Interviewer: What is the target?

Designer: TeaD, a TRAP-T-associated universal stress protein from Candidatus Avacidaminococcus intestinavium. All structures and binding effects here are computed predictions, not experimental measurements.

Interviewer: The target sequence is MLNRILVSIDGSPLSFKALDFAMGLGKACGSEIMVLHVAVPFDLSKLHSYEMEKLDDDIYEKIKKKATSKEELTEDEKAKAEAGALEVAKKKATEAGYKTILFKEVIDNEPAKTIVKQASILMADAIVMGTSGLGLMSAALLGSVSGKVVSSAPCPVIIVR

The starting 66-residue minibinder, our first baseline, is SLEEEIKELVKEIKKYDKEIIFVSVKGLSVEAGDDSSTEKKKNPPTEKHLEQIIEILKPILKMYEQ

Structure prediction before any mutation:
């Protein structure tokens, strides 16, 4: 029996399809669900000096500008951030009437490793996720995150297409 | 056999959902919507792995039968 299900989302339509699937499965089984969003930060501090030498000046300035501009959000940008991946997931859970569901955001630049770690901490009986994330390949191929999760998960992985 | 049970579960699930769903356990994958597309297996599946797949496919079928 599936008692605890971890759902990984990234804000893509396919990740929300995976959430819908997980909620359907959880209702059938009486499962607790944790919805995990691993937010991958753009972190300029992780660029070492010799790696900066590999970037041309225009690319470096774009990266620096994006990192800096995120600290001073407009009201429109704040509203869009409030409607982020977890806010959509919370709305979907409310609309589905799903009560035994928790939401967690972890900021990390290694999303597959974080998903596997959180599944272990939760003692998840299954991980549910989409085949690909934002701006990726056809649904017939595993994305890099889902592929790494499949290869290293401590429990079964259900991949939704 | 366990493999025959998996094929029957996939066949039943396919009646409800023609979309392909992968179930993966320790590098063994099964497409819930298509039993003919089981990935190439370099290592034979263990009985434990097959049981784990069955333990996932049964609740999926139950979900659709409700």
């Amino acid at each position: 029996m599936l008692n605890r299900i971890l759902v990984s989302i990234d804000g893509s339509p396919l990740s929300f399809k995976a959430l819908d699937f997980a909620m359907g499965l959880g209702k059938a089984c009486g499962s607790e669900i944790m919805v995990l969003h691993v937010a991958v930060p753009f972190d300029l501090s992780k660029l070492h000096s010799y790696e900066m030498e590999k970037l041309d000046d225009d690319i470096y300035e774009k990266i620096k500008k994006k990192a800096t501009s995120k600290e001073e959000l407009t009201e429109d940008e704040k509203a869009k951030a409030e409607a982020g991946a977890l806010e959509v997931a919370k709305k979907k859970a409310t609309e589905a009437g799903y009560k035994t569901i928790l939401f967690k955001e972890v900021i990390d630049n290694e999303p597959a490793k974080t998903i596997v770690k959180q599944a272990s901490i939760l003692m998840a009986d299954a991980i549910v996720m989409g085949t690909s994330g934002l701006g990726l390949m056809s649904a017939a191929l595993l994305g890099s995150v889902s592929g790494k999760v499949v290869s290293s998960a401590p429990c079964p992985v259900i991949i939704v297409r | 056999s366990l493999e025959e049970e998996i094929k029957e579960l996939v066949k039943e699930i396919k009646k409800y959902d023609k979309e392909i769903i992968f179930v993966s356990v320790k590098g063994l994958s099964v497409e819930a919507g298509d039993d003919s597309s089981t990935e190439k297996k370099k290592n034979p599946p263990t009985e434990k792995h097959l049981e784990q797949i069955i333990e996932i496919l049964k609740p999926i079928l139950k979900m659709y039968e409700q």

Where does it sit?

Designer: Its first strand pairs with the target strand running from V157 to V160, just before R161. Its second helix covers the target's helical residues F21, G24, L25, A28 and C29, along with L2, P156 and I158.

Interviewer: What happens with I60G, K62R and Y64M in that binder helix?

Designer: I60 rests against target F21 and L25, K62 hydrogen-bonds to A28's backbone, and Y64 grazes F21. Predicted affinity decreases sharply, and no reliable pose emerges. Glycine may remove a hydrophobic support and loosen the helix, though its effect isn't isolated.

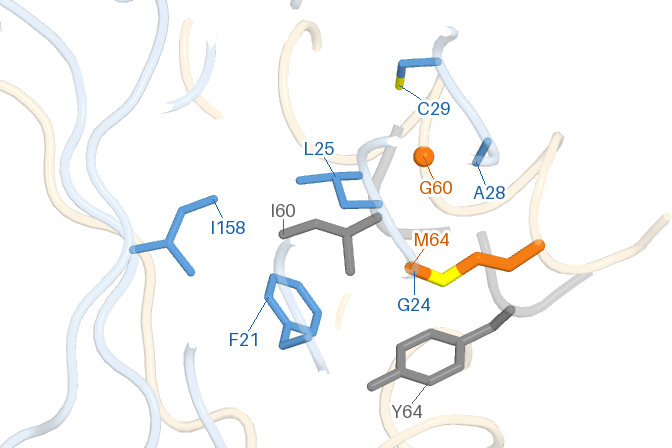
I60G and Y64M near target F21, L25 and A28, with old side chains gray, new ones orange and target residues blue. Dashes in these pictures mark polar contacts in a single prediction; a bond that most other predictions lack is treated as absent in the text.

Interviewer: And I21L, G33Y and P59G?

Designer: Binder I21 touches target F21, G33 has no stable contact, and P59 lies against L2 and C29. This mutant is expected to be a stronger binder and becomes the baseline. The new residues make little contact, but binder Q52 now reaches P156, and E55 bonds to M1's backbone. Removing proline may let the helix settle differently.

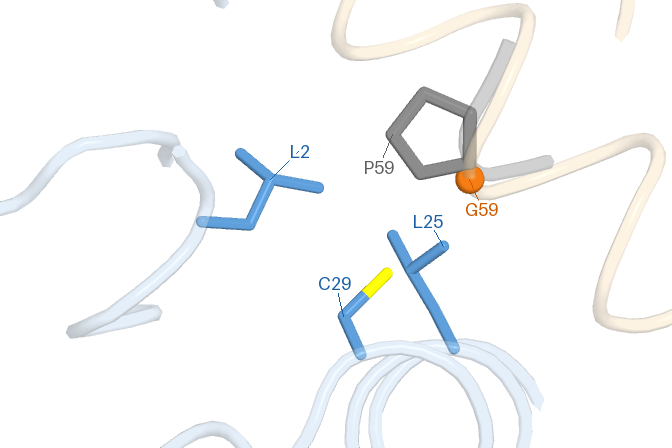
P59G beside target L2, L25 and C29.

Interviewer: What about V25L, E31N and K42I?

Designer: On the binder's strands, V25 touches target P156 and E31 forms a salt bridge with R161; loop residue K42 has no lasting contact. The combination is predicted to be neutral, so the baseline stays. The longer leucine also reaches C155, while asparagine only brushes R161. That salt bridge seems dispensable.

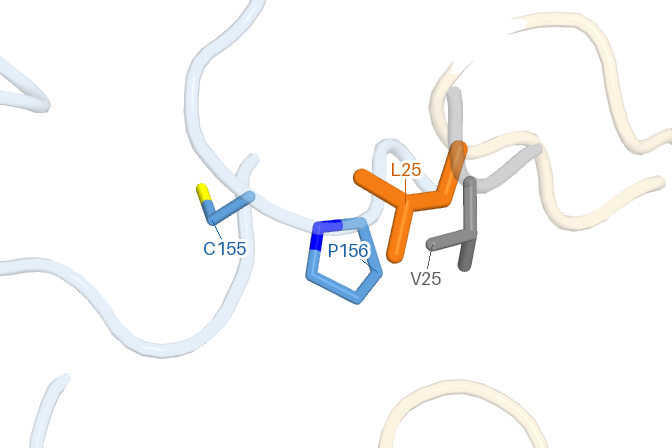
V25L beside target C155 and P156.

Interviewer: How do I20D, E31D and I56T fare?

Designer: Binder I20 skims R161, E31 pairs with its charge, and I56 nestles against L2, P156 and I158. Predicted affinity is essentially unchanged, and we keep the baseline. Binder D20 gains a salt bridge to K17 and a backbone bond to R161, but D31 only grazes R161 and T56 loses L2. Gains and losses may cancel.

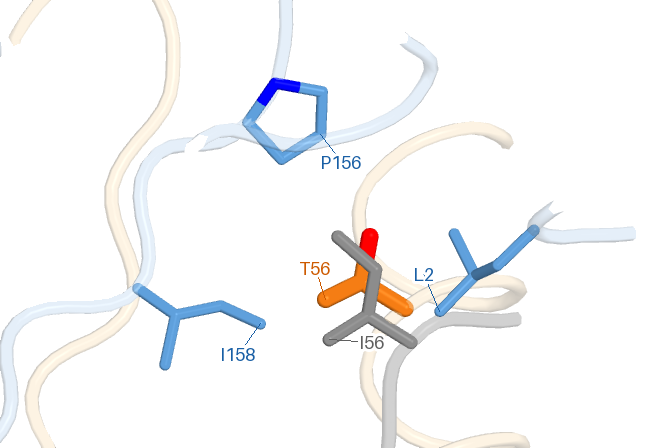
I56T beside target L2, P156 and I158.

Interviewer: Suppose we take I20E, Q52K and Y64L.

Designer: Binder I20 and Y64 lightly touch target R161 and F21 respectively, and Q52 meets P156. The mutant is disfavored by the calculation. E20 gains a salt bridge and backbone bond with R161, and K52 keeps P156. However, L64 loses F21 and binder Q66 leaves A28, which may outweigh those gains.

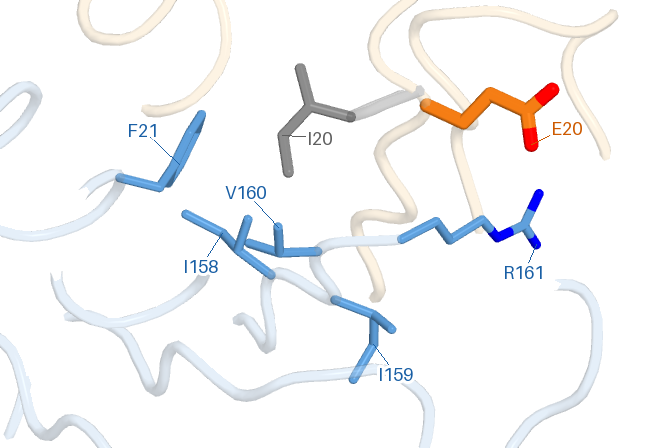
I20E near target F21, V160 and R161.

Interviewer: What comes of E19V, F22M and E31L?

Designer: Binder E19 and E31 form salt bridges with K17 and R161. F22 bonds backbone to backbone with I159 and leans on it and L142. This is expected to be a much weaker binder. Both bridges vanish and the pose shifts: binder L21 takes over the I159 bond, and S24 loses its bond to V157. The strand apparently slips out of register.

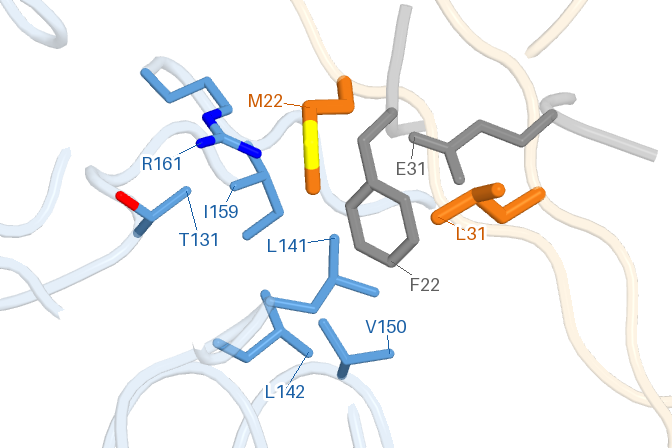
F22M and E31L near target L141, L142, I159 and R161.

Interviewer: And I20D and V25L together, with M63Y?

Designer: Binder I20 grazes R161, V25 touches P156, and M63 covers target F21, G24 and L25. Predicted affinity increases, making this the baseline. Binder D20 engages R161 through both backbone and charge, leucine adds C155, and binder E19 and Y64 settle against F21. Y63 covers the same patch as methionine, its flat ring plausibly suiting the space over glycine. The first two mutations appeared in neutral mutants, but that doesn't isolate tyrosine's contribution.

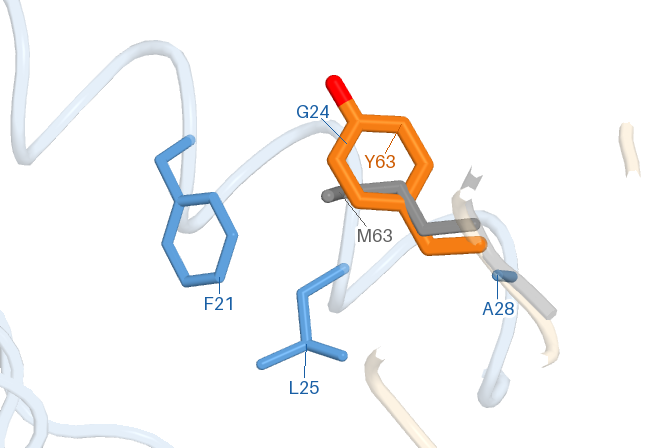
M63Y beside target F21, G24, L25 and A28.

Interviewer: Where do S24V, L25R and Q66V lead?

Designer: Binder S24 pairs with V157's backbone, binder L25 touches C155 and P156, and Q66 meets A28. The change is predicted to be deleterious. Valine adds V150, and arginine bonds to the backbones of A153 and P154. Yet V66 loses A28, while binder V23 and Y64 lose I158 and F21, so the extra bonds may come at the expense of packing.

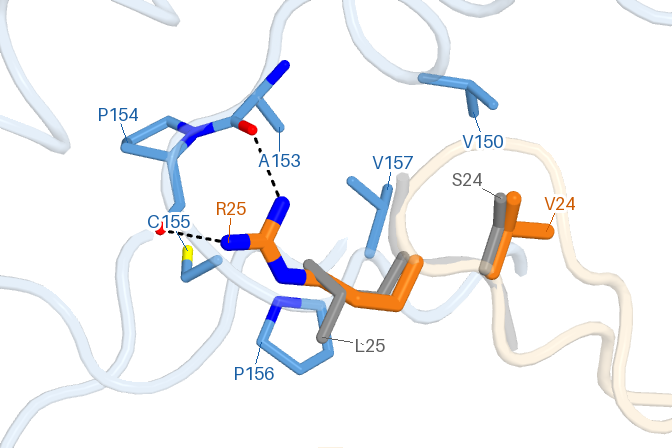
L25R and S24V near target V150, A153, P154, P156 and V157.

Interviewer: What about E55Y, I56D and Y64F?

Designer: Binder E55 bonds to M1's backbone, I56 sits among L2, P156 and I158, and Y64 touches target F21. The calculation strongly disfavors this mutant and finds no dependable pose. Putting aspartate's charge into a hydrophobic patch is a likely cost.

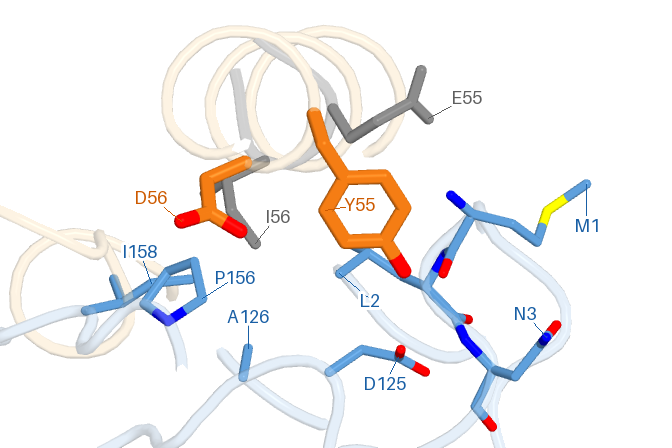
I56D and E55Y overlaid on the baseline pose, near target M1, L2, P156 and I158.

Interviewer: How about E19A, L21K and F22Y?

Designer: Binder E19 and L21 touch target F21; L21 also meets V160 and bonds to R161, while F22 pairs with I159. Predicted affinity decreases substantially. Y22 keeps the pairing, but K21 loses the R161 bond, and both A19 and binder Y64 lose F21. Lysine probably suits these nonpolar neighbors poorly.

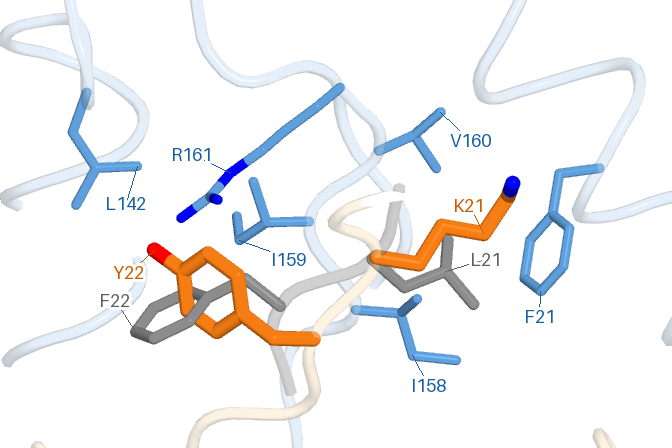
F22Y and L21K near target F21, I159, V160 and R161.

Interviewer: And D20S, E39L and Y63T?

Designer: Binder D20 holds R161, E39 has no regular partner, and Y63 spans target F21, G24 and L25. A far weaker binder is expected. Serine keeps the backbone bond but loses the salt bridge, and threonine no longer reaches F21. Lost charge and lost coverage could both matter.

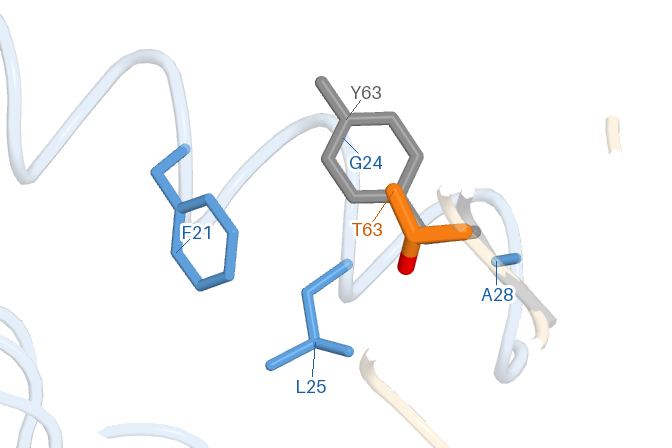
Y63T beside target F21, G24, L25 and A28.

Interviewer: What do L21P, F22Y and Y63F do?

Designer: Binder L21 contacts target F21, V160 and R161, F22 pairs with I159, and Y63 lies over the target helix. They are predicted to be highly deleterious. Both aromatic replacements keep their contacts, but P21 loses V160 and R161, and neighboring D20 loses its backbone bond to R161. Proline, lacking an amide hydrogen, probably disturbs the strand's entry.

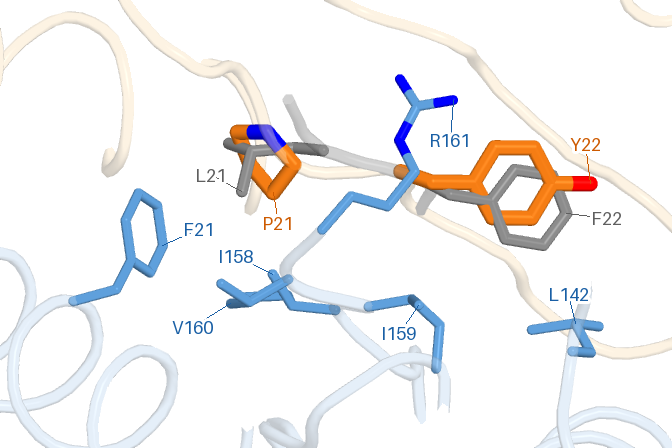
F22Y and L21P near target F21, I158, I159 and R161.

Interviewer: Consider F22R, E31Q and Y63H.

Designer: Binder F22 bonds to and rests on I159, E31 bridges to R161, and Y63 covers target F21, G24 and L25. Predicted affinity holds about level, and the baseline stands. Arginine keeps only the backbone bond, and glutamine loses R161. Histidine retains the helix contacts and adds a bond to G24's backbone, perhaps compensating.

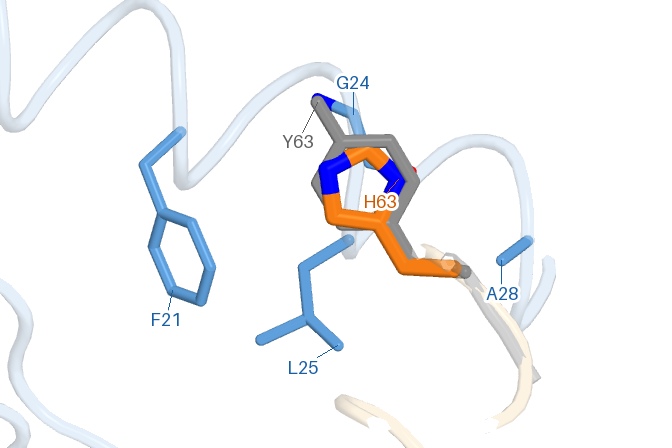
Y63H beside target F21, G24, L25 and A28.

Interviewer: What of D20Q, E31P and I56Y?

Designer: Binder D20 and E31 both pair with R161's charge, and I56 contacts L2, P156 and I158. Predicted affinity decreases steeply, leaving no credible pose. Both acidic partners are gone, proline may distort the binder's second strand, and tyrosine may crowd the patch; these effects can't be separated.

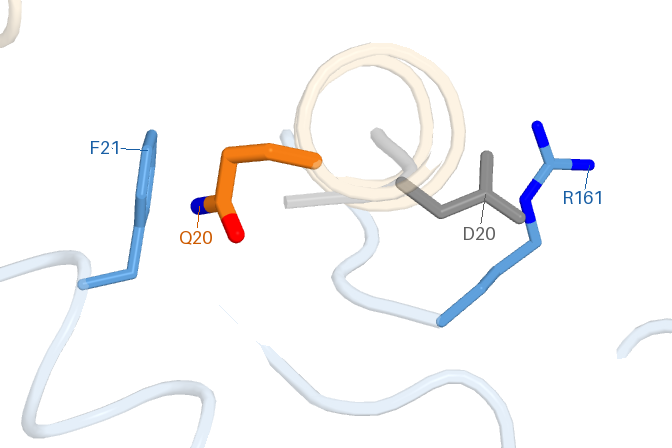
D20Q overlaid on the baseline pose, near target F21 and R161.

Interviewer: And E19D, E39T and I60Y?

Designer: Binder E19 and I60 both touch target F21, while E39 makes no consistent contact. This mutant is heavily disfavored by the calculation, and its placement is uncertain. Tyrosine may be too bulky for the space isoleucine fills.

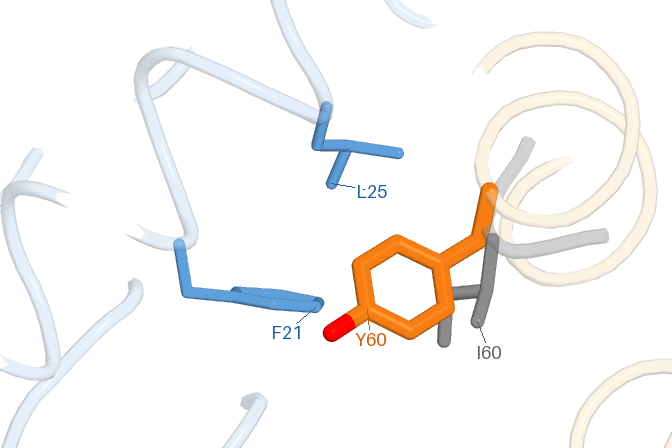
I60Y overlaid on the baseline pose, near target F21 and L25.

Interviewer: How does I56T combine with I60A and Y63W?

Designer: These binder positions form the helix face stretching from target P156 and I158 across F21 to G24. The mutant is expected to be a much weaker binder, without a trustworthy pose. I56T appeared in a neutral mutant, so suspicion falls on alanine leaving a gap, tryptophan crowding the surface, or the combination.

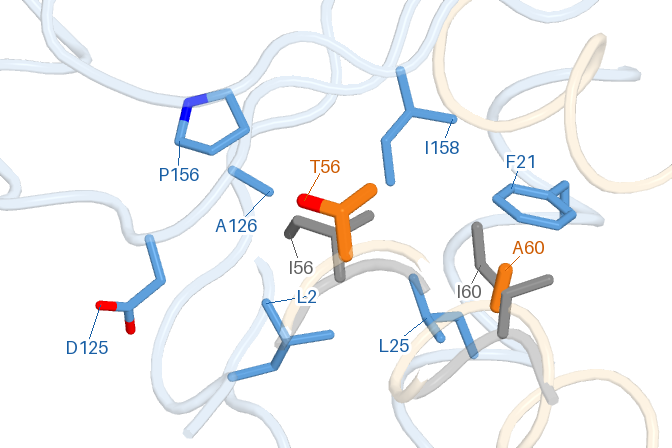
I56T and I60A overlaid on the baseline pose, near target L2, F21, L25, P156 and I158.

Interviewer: What happens with L21Y, F22H and E31K?

Designer: Binder L21 meets target F21, V160 and R161, F22 lies along I159, and E31 bridges to R161. Predicted affinity decreases. Y21 retains only F21, histidine keeps just the backbone bond, and K31 loses contact. Binder D20 also loses its salt bridge, so leaving R161 without either acidic partner may contribute.

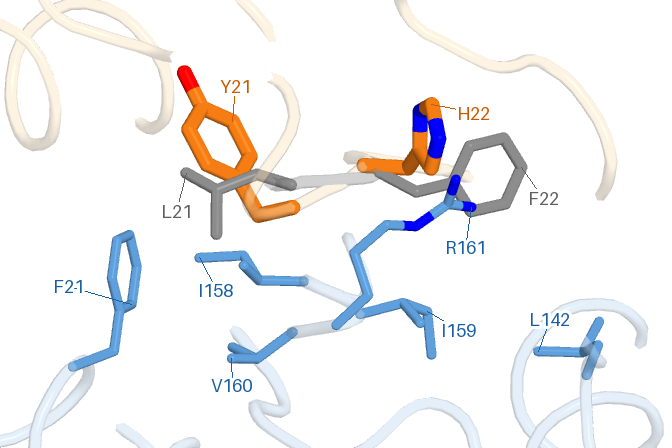
L21Y and F22H near target F21, I159, V160 and R161.

Interviewer: And A32I, Q52K and K62L?

Designer: Binder A32 has no persistent contact, Q52 touches P156, and K62 both rests on A28 and bonds to its backbone. The set is predicted to be beneficial and becomes the baseline. I32 still has no stable partner, K52 keeps P156, and binder F22 regains L142. Leucine gives up the hydrogen bond but stays on A28, perhaps matching its methyl group better. Q52K also appeared in a disfavored mutant, and the contacts don't settle which mutation helps.

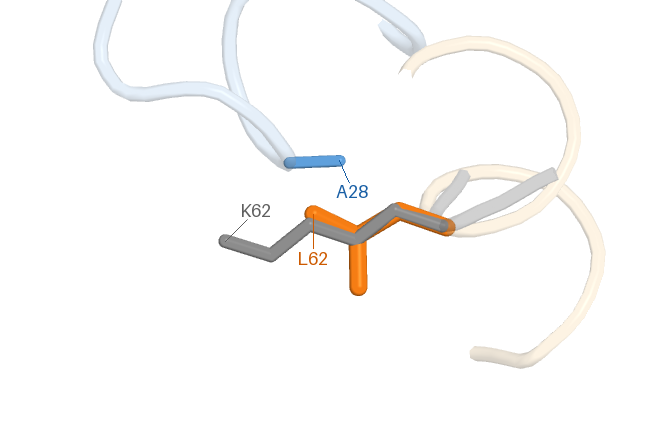
K62L beside target A28.

Interviewer: Which design is best overall?

Designer: That one, which is expected to be a much stronger binder than the start and has a confidently modelled interface. It carries I20D, I21L, V25L, A32I, G33Y, Q52K, P59G, K62L and M63Y.

Its sequence is SLEEEIKELVKEIKKYDKEDLFVSLKGLSVEIYDDSSTEKKKNPPTEKHLEKIIEILKGILLYYEQ

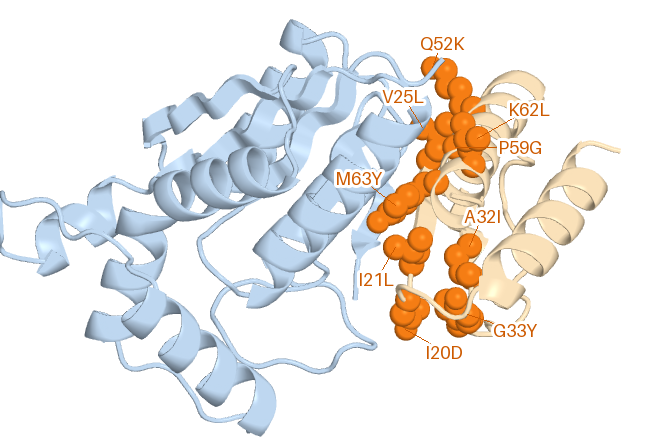
The final complex, with the target pale blue, the binder pale orange and side chains that differ from the start as orange spheres.

Interviewer: So what does this target want from a binder?

Designer: The predictions favor a strand held in register, with the backbones of binder positions 20, 22 and 24 bonded to target R161, I159 and V157. They favor aspartate at binder 20 for R161, leucine at 21 against F21 and V160, and leucine at 25 against C155 and P156. Phenylalanine suits 22, although arginine there appears in a neutral mutant. The acid at 31 seems optional.

On the binder helix, they favor isoleucine at 56 and 60, leucine at 62 against A28, and tyrosine or possibly histidine at 63 over the target's F21, G24 and L25. Binder E19 and Y64 are worth keeping beside F21, since every mutant replacing either is disfavored.

The calculations discourage proline in the strands, charge or bulk at 56, and shrinking or enlarging 60. Extra hydrogen bonds don't guarantee higher predicted affinity when packing is lost. Because the mutations come in groups, each of these preferences remains an inference.